# Mutating a nanobody against an Actinotignum amidohydrolase family protein

The target was an amidohydrolase family protein from Actinotignum: MLELIDTHFHVWDLDTQDLPWLATTDGSITRTWTFDQLLEAYRQQEDINFRGAVVVEADTADAAQEVELTKERRAAHPEILGAVLRTDLTENTQLPEGIVGIREPLHIDSQPRGRCLEEGFLAGLAQLAQHGLTFDACIRVGELSDLYQAAAQVPEARIVIDHLGNVESLDTPYRDAMTQLASLPNVFCKVSGLPNTDNTANEGILSFVTELFGTTRLMYASNWPVVSLYSSFVENLALLRGFYGDDADIFHRTAQRCYGL

The starting nanobody, numbered sequentially rather than by an antibody scheme: QVQLVESGGGVVQPGRSLRLSCAASGFSLSRYANGWYRQAPGKQRELVASITLVDGDLNYADSVKGRFTISRDNSKNTMYLQMNSLKPEDTAVYYCATFEVRGGGPKIYWGQGTQVTVSS

Modelled complex:
């Protein structure tokens, strides 16, 4: 029986929320997604004790609305163990209540290059650390070296690299940046966002990051329902279970330490 | 280098048909989701039809359902849009697209576009 925490999923209600980025997808996830659907997806899996999941902001047009909806969803679903919500970091960041972390998307076109190196951003990271909160870094693969510099300057901040750093391939710049990031004890990584339909290539990426971070700083993340744009929820989970076995760190204990669950 | 080249656009009368082609080079269409978008003058680009990566499911905008058919020939690395029963509202520049999606979001590769004009 695998004890499992899913560290990264999204939900949204298209009757009430606006997600402009959906217009740039193939349309397959342009509908309402609920936590009950994720629960059902895990019930269909063999030998899994689903302990719960961490909801992550979905780049909605109205972040304050998402905060309020998240409170309602968590009240209805105790299996939502934590929330990583949206606010932009400043010297005096306004933090939502009841969160385990913050995500300010660093990968979207509206974000300038070098955003995570700005003094206000770094001060915001230090503020998160004072409140025991993580920062989920979803960043362009070419800016992973900037993330290293930011994380090194604020060693008290807990940084979570989303989606393997949005890896495209194991090229030299990616390998160098991830090696630097893994040298910092305050950096964790979510194992999601594998970019290939070829699982041999995906296992190469898994071997590389596992050598760097170890299982004590890697966490399983489904990225459901966004995962269906590039892979399969079922096949991705099966790949990770096959590669790691039912490793208690990757699928459970690392998430508990990282997010205080 | 990823390239997408559309062909088959033109001027047609209402009720007629056109078939658009999108030839891909530098990558295999079967490794990505693919689609057709269109942009009418003064409007935003909108998704017309797509083929998903994982299941190969076909999606259509409501305005074209039953009239348009998307298909892909993997051996020729070419995607098609069969457009039947054309209406003046279908007048637009049509773009083929390949959707490279990471956990952090979509990255879209666009063709240059081909004009379709349905004259009333």
């Amino acid at each position: 029986m695998l004890e499992l925490i899913d560290t990264h999923f999204h939900v949204w209600d298209l009757d009430t929320q606006d997600l402009p980025w959906l217009a740039t997808t193939d349309g397959s996830i342009t509908r309402t997604w609920t936590f009950d659907q994720l629960l059902e997806a895990y019930r269909q899996q063999e030998d899994i004790n689903f302990r719960g999941a961490v909801v992550v902001e979905a780049d909605t047009a109205d972040a304050a609305q998402e905060v309020e909806l998240t409170k309602e969803r968590r009240a209805a679903h105790p299996e939502i163990l934590g929330a990583v919500l949206r606010t932009d970091l400043t010297e005096n960041t306004q933090l939502p209540e009841g969160i385990v972390g913050i995500r300010e998307p660093l990968h979207i076109d509206s974000q300038p290059r070098g955003r995570c190196l700005e003094e206000g951003f770094l001060a915001g990271l230090a503020q998160l650390a004072q409140h025991g909160l993580t920062f989920d870094a979803c960043i362009r693969v070419g800016e992973l070296s900037d993330l290293y510099q930011a994380a090194a300057q604020v060693p008290e901040a807990r940084i979570v690299i989303d989606h393997l750093g949005n890896v495209e391939s194991l090229d030299t710049p990616y390998r160098d940046a991830m090696t630097q990031l893994a040298s910092l004890p305050n950096v964790f990584c979510k194992v999601s966002g594998l970019p290939n339909t070829d699982n041999t290539a995906n296992e190469g990426i898994l071997s590389f990051v596992t050598e760097l971070f170890g299982t004590t700083r890697l966490m399983y993340a489904s990225n459901w329902p966004v995962v269906s744009l590039y892979s399969s929820f079922v096949e991705n989970l099966a790949l990770l279970r096959g590669f790691y076995g039912d490793d208690a760190d990757i699928f459970h204990r690392t998430a508990q330490r990282c997010y205080g669950l | 280098q990823v390239q997408l080249v559309e062909s088959g656009g033109g001027v047609v009368q209402p009720g007629r048909s056109l078939r658009l082609s999108c030839a891909a080079s530098g990558f295999s269409l079967s490794r990505y989701a693919n689609g057709w978008y269109r942009q009418a003058p003064g409007k935003q680009r909108e998704l017309v039809a797509s083929i998903t990566l994982v299941d190969g499911d076909l999606n259509y905008a409501d305005s074209v359902k039953g009239r348009f058919t998307i298909s892909r020939d993997n051996s020729k690395n070419t995607m098609y849009l069969q457009m039947n029963s054309l209406k003046p509202e279908d007048t637009a520049v049509y773009y083929c697209a390949t959707f490279e999606v990471r956990g952090g979001g979509p990255k879209i590769y666009w063709g240059q576009g081909t004009q379709v004009t349905v004259s009333s």

All structures and effects on binding described here were computed, so they are plausible estimates rather than measurements.

## S50N

If the binder took on S50N, its engagement with the target was predicted to be preserved. In CDR2, S50 had hydrogen-bonded to the backbone of target D26 and rested against that residue. Asparagine, also small and polar, kept the bond but not the packing, and the binder's framework Y37 lost its bond to the backbone of target T25. The starting design remained the current lead.

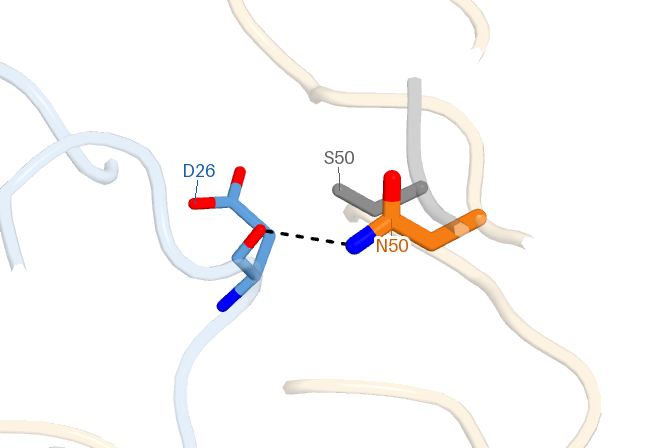
S50N beside target D26, with the old side chain in gray, the new one in orange and the target in blue. Only one of the repeated predictions is pictured each time, with dashes for its possible hydrogen bonds; the description keeps to bonds found in a majority of the models.

## N59F

With N59F, the binder's affinity was expected to fall. N59, in CDR2, had only grazed target D26 and S28. The mutant could not be placed reliably on the target, so its contacts offered no explanation, though a bulky, nonpolar ring may have suited this polar loop poorly. The mutation was dropped.

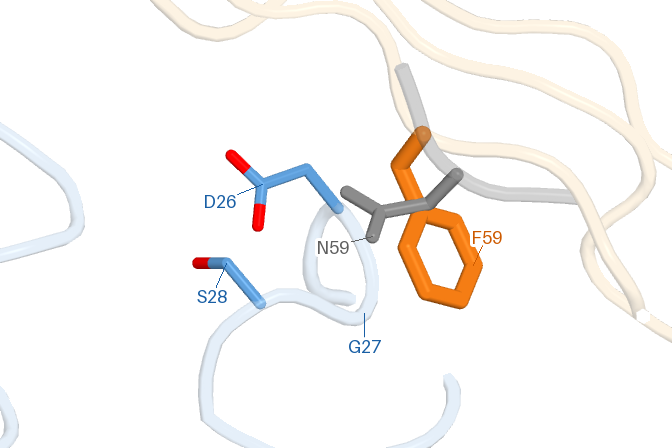
N59F with target D26, G27 and S28.

## R102P and G105I

R102P with G105I was a predicted setback. In CDR3, R102 had lain against target E168 and P195, while G105 brushed target H107. No dependable binding arrangement emerged for the mutant. Proline removed a long, charged side chain and both mutations restricted the backbone, but neither could be blamed alone. Both were discarded.

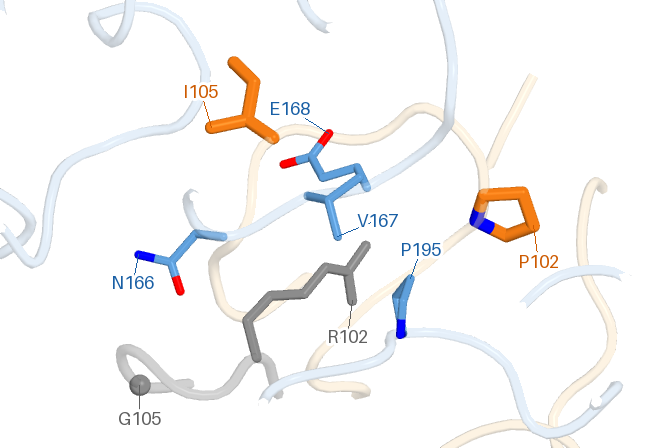
R102P and G105I laid onto the earlier design's pose, with target N166, V167, E168 and P195.

## G103Y

If the binder took on G103Y, its modelled engagement was impaired. The backbone of this CDR3 glycine had hydrogen-bonded to target H163 and N223. The mutant's placement was uncertain, but a backbone lying so near the target plausibly left little room for an aromatic ring. Glycine stayed.

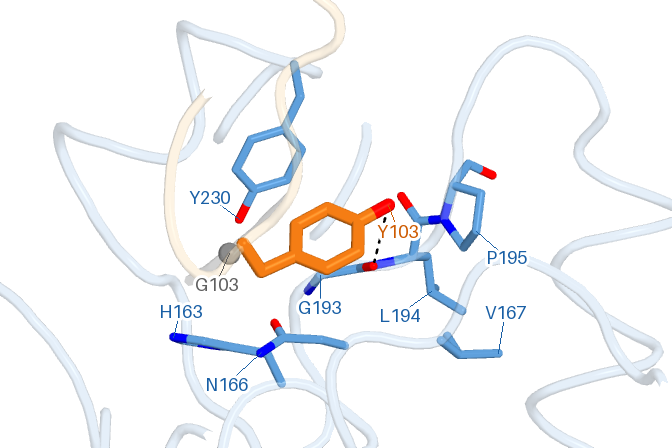
G103Y with target H163, N166, V167, G193, L194, P195 and Y230.

## V101Y

With V101Y, the binder's affinity was expected to rise. V101, in CDR3, had packed against target L229 and Y230. Tyrosine kept those contacts and also reached target D26, leaning on it and hydrogen-bonding to both its backbone and its side chain. The ring apparently served the hydrophobic patch while the hydroxyl engaged the polar loop. This mutant became the current lead.

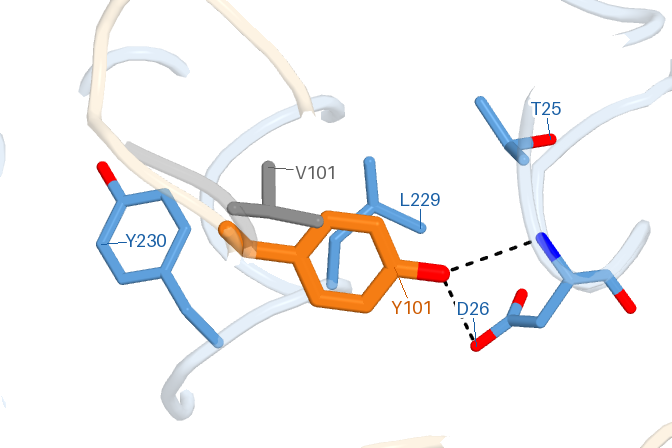
V101Y with target T25, D26, L229 and Y230.

## N59K and G103Y

N59K with G103Y was predicted to be a large setback. In the current lead, N59 hydrogen-bonded to the backbone of target D26, and the G103 backbone still bonded to target H163 and N223. The mutant gave no trustworthy complex. G103Y had already fared poorly alone and probably contributed, but the share due to lysine remained unknown. Neither was kept.

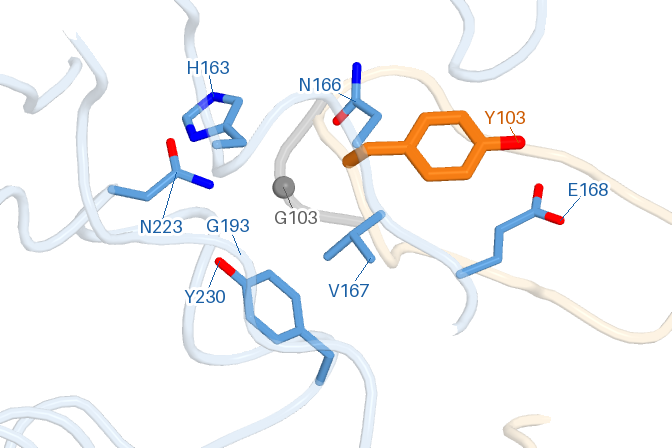
G103Y laid onto the earlier design's pose, with target residues including H163, N166, N223 and Y230.

## T52Y

If the binder took on T52Y, its computed engagement stayed about the same. T52, in CDR2, had only skimmed target D26 and S28, whereas tyrosine settled against both. However, binder Y101 lost its hydrogen bond to the side chain of target D26, so the gain and loss may have cancelled. The current lead was unchanged.

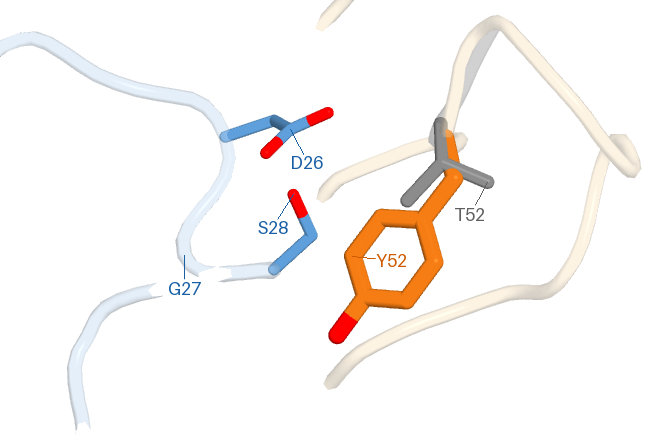
T52Y with target D26, G27 and S28.

## S50G and R102K

With S50G and R102K, the binder's affinity was expected to fall sharply. S50 had packed against target D26 and bonded to its backbone, while R102 had met target E168 and P195. The mutant had no reliable placement. Glycine removed the serine hydroxyl, and lysine kept the charge but lacked arginine's broad, flat tip. Either loss could have mattered, and the pair was dropped.

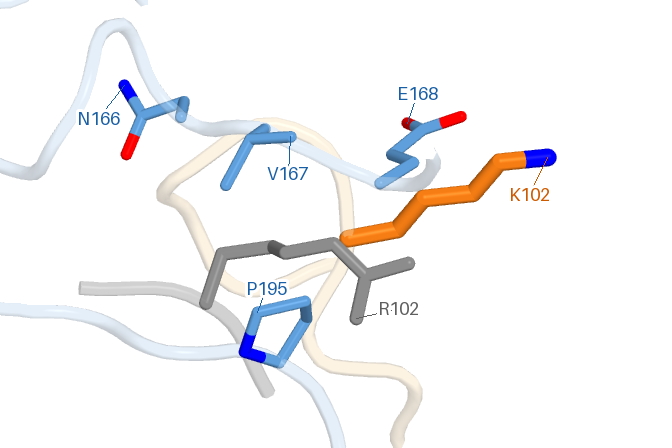
R102K laid onto the earlier design's pose, with target N166, V167, E168 and P195.

## R31N and G105L

R31N with G105L was a predicted improvement. Binder position 31, in CDR1, made no consistent target contact before or after. In CDR3, G105 had made none in the current lead, and leucine added a light touch on target H107. Meanwhile, binder G103 lost its backbone bonds to target H163 and N223, and binder G104 lost its bond to target H107.

These contacts did not explain the gain, and neither mutation was tested alone. Both joined V101Y in the current lead.

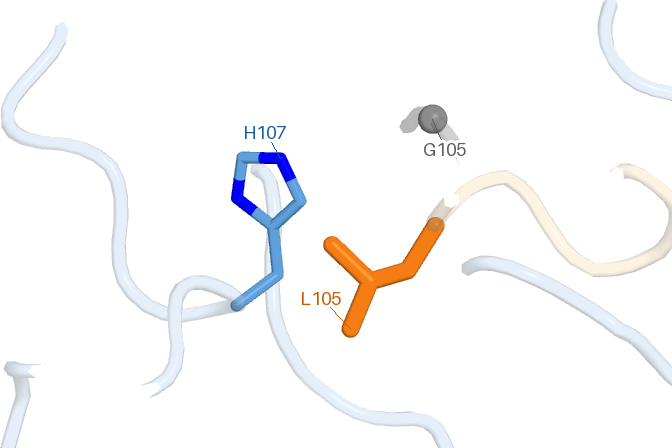
G105L beside target H107.

## P106S

If the binder took on P106S, its engagement was predicted to be preserved. P106, in CDR3, had grazed target T24, and serine lightly touched both T24 and T25. Elsewhere, binder R102 gained packing and a salt bridge with target E168, and the binder's G103 backbone regained its bond to target N223. The added contacts brought no clear advantage, and proline stayed.

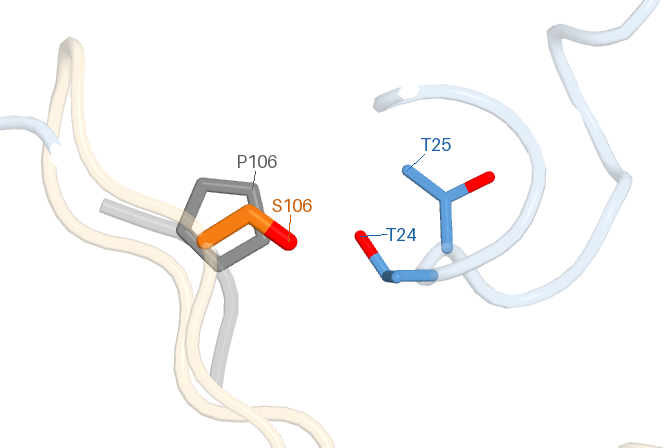
P106S with target T24 and T25.

## Y101F

With Y101F, the binder's affinity was expected to drop steeply. Y101 had packed against target T25 and L229 while hydrogen-bonding to the backbone and side chain of target D26. Phenylalanine lay against target L229 and Y230 but made no such bonds. Binder V54 also lost contact with target Y230, although binder R102 gained packing against target E168.

Because the mutation removed only a hydroxyl, it suggested that the earlier benefit of tyrosine over valine owed much to hydrogen bonding rather than ring size alone. Tyrosine was retained.

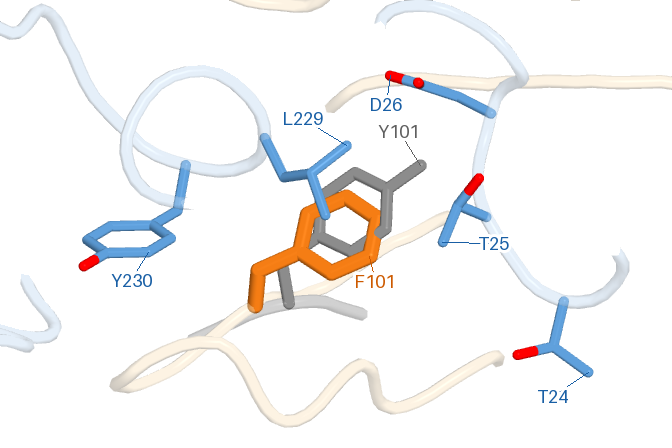
Y101F with target T24, T25, D26, L229 and Y230.

## I108V

I108V was predicted to be an improvement. This CDR3 position rested against target T24 with either side chain. With valine, binder Y37 gained packing against target A23 and binder R102 against target E168, while binder Y101 lost its packing against target T25. Removing one carbon may have let neighboring residues settle more comfortably while keeping a branched, nonpolar contact. The mutant became the current lead.

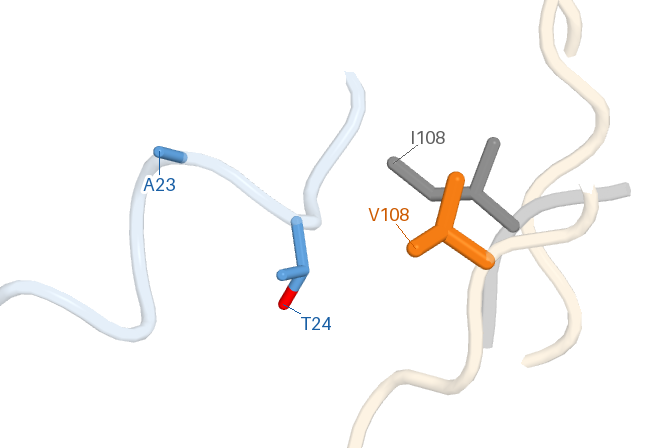
I108V with target A23 and T24.

## P106M

If the binder took on P106M, its modelled engagement was severely impaired. In the current lead, P106 sat against target W21 and T25, whereas methionine met target T25 and L229. Binder G104 regained its backbone bond to target H107, but binder Y37, V54 and F99 lost packing against target A23, Y230 and T24, respectively.

Since serine had been tolerated in an earlier lead, methionine's length seemed a likelier cause than the loss of proline's rigidity. The mutation was discarded.

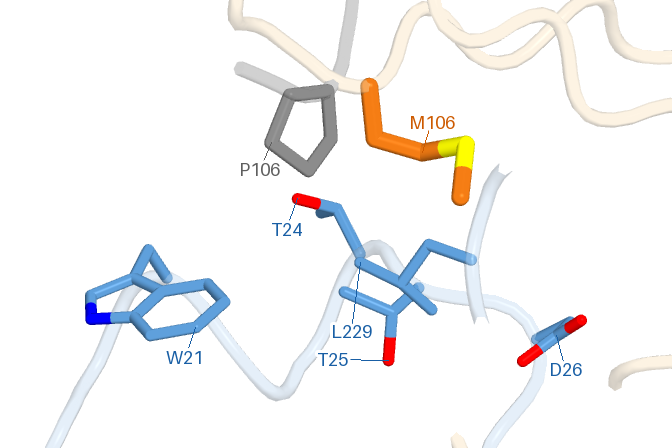
P106M with target W21, T24, T25, D26 and L229.

## R102S

With R102S, the binder's affinity was expected to fall a long way. Arginine had packed against target E168, while serine only brushed target N166 and Y230. A long, positive side chain plausibly suited that acidic neighbor. The earlier proline and lysine mutants were consistent with a preference for arginine, although each carried a second mutation. R102 stayed.

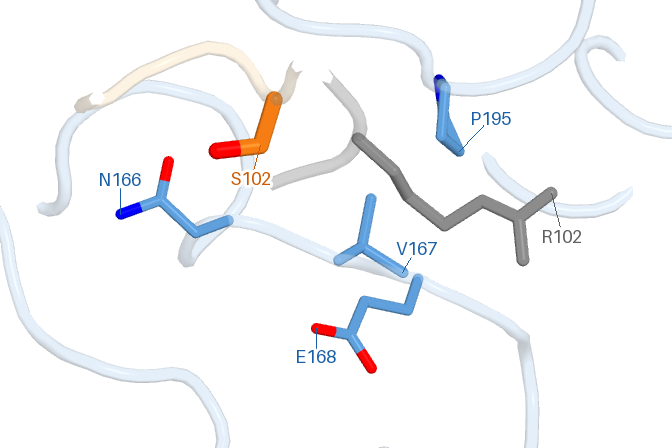
R102S with target N166, V167, E168 and P195.

## The final design

The best design carried R31N, V101Y, G105L and I108V. It was predicted to be far better than the starting nanobody, and its interface was modelled with confidence.

Final sequence: QVQLVESGGGVVQPGRSLRLSCAASGFSLSNYANGWYRQAPGKQRELVASITLVDGDLNYADSVKGRFTISRDNSKNTMYLQMNSLKPEDTAVYYCATFEYRGGLPKVYWGQGTQVTVSS

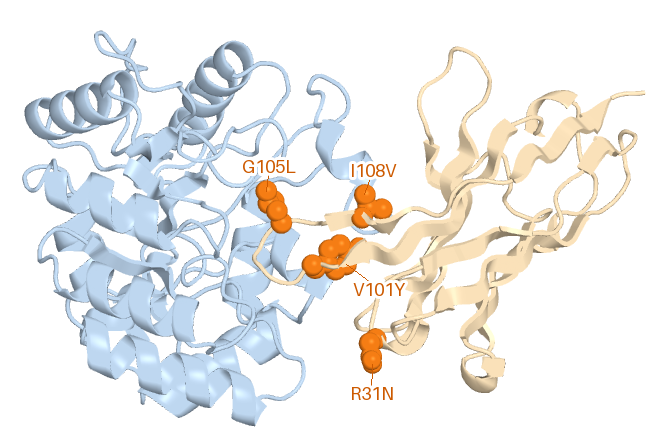
The whole final complex, with the target in pale blue, the binder in pale orange and the side chains that differ from the start as orange spheres.

## What this target wanted from a binder

The predictions favored a binder that held the target's A23 to D26 stretch while also reaching its L229 and Y230. Tyrosine at binder position 101 did both, offering a ring for packing and a hydroxyl for hydrogen bonding. Binder A33, L47, S50 and F99 also gathered around target D26, binder Y37 bonded to the backbone of target A23 and T25, and binder V54 lay against target Y230 and S231. Of these supporting positions, only 50 was varied, and it tolerated asparagine.

Along the rest of CDR3, the predictions favored arginine at 102 against target E168, a compact residue such as proline at 106, and valine over isoleucine at 108 against target T24. Binder L105 packed against target H107 in the final design, but its benefit was never separated from that of R31N.

The predictions argued against removing the hydroxyl at binder position 101, shortening 102 to serine, or adding bulk as phenylalanine at 59, tyrosine at 103 or methionine at 106. Extra contacts alone, as with tyrosine at 52, were not enough to improve predicted binding.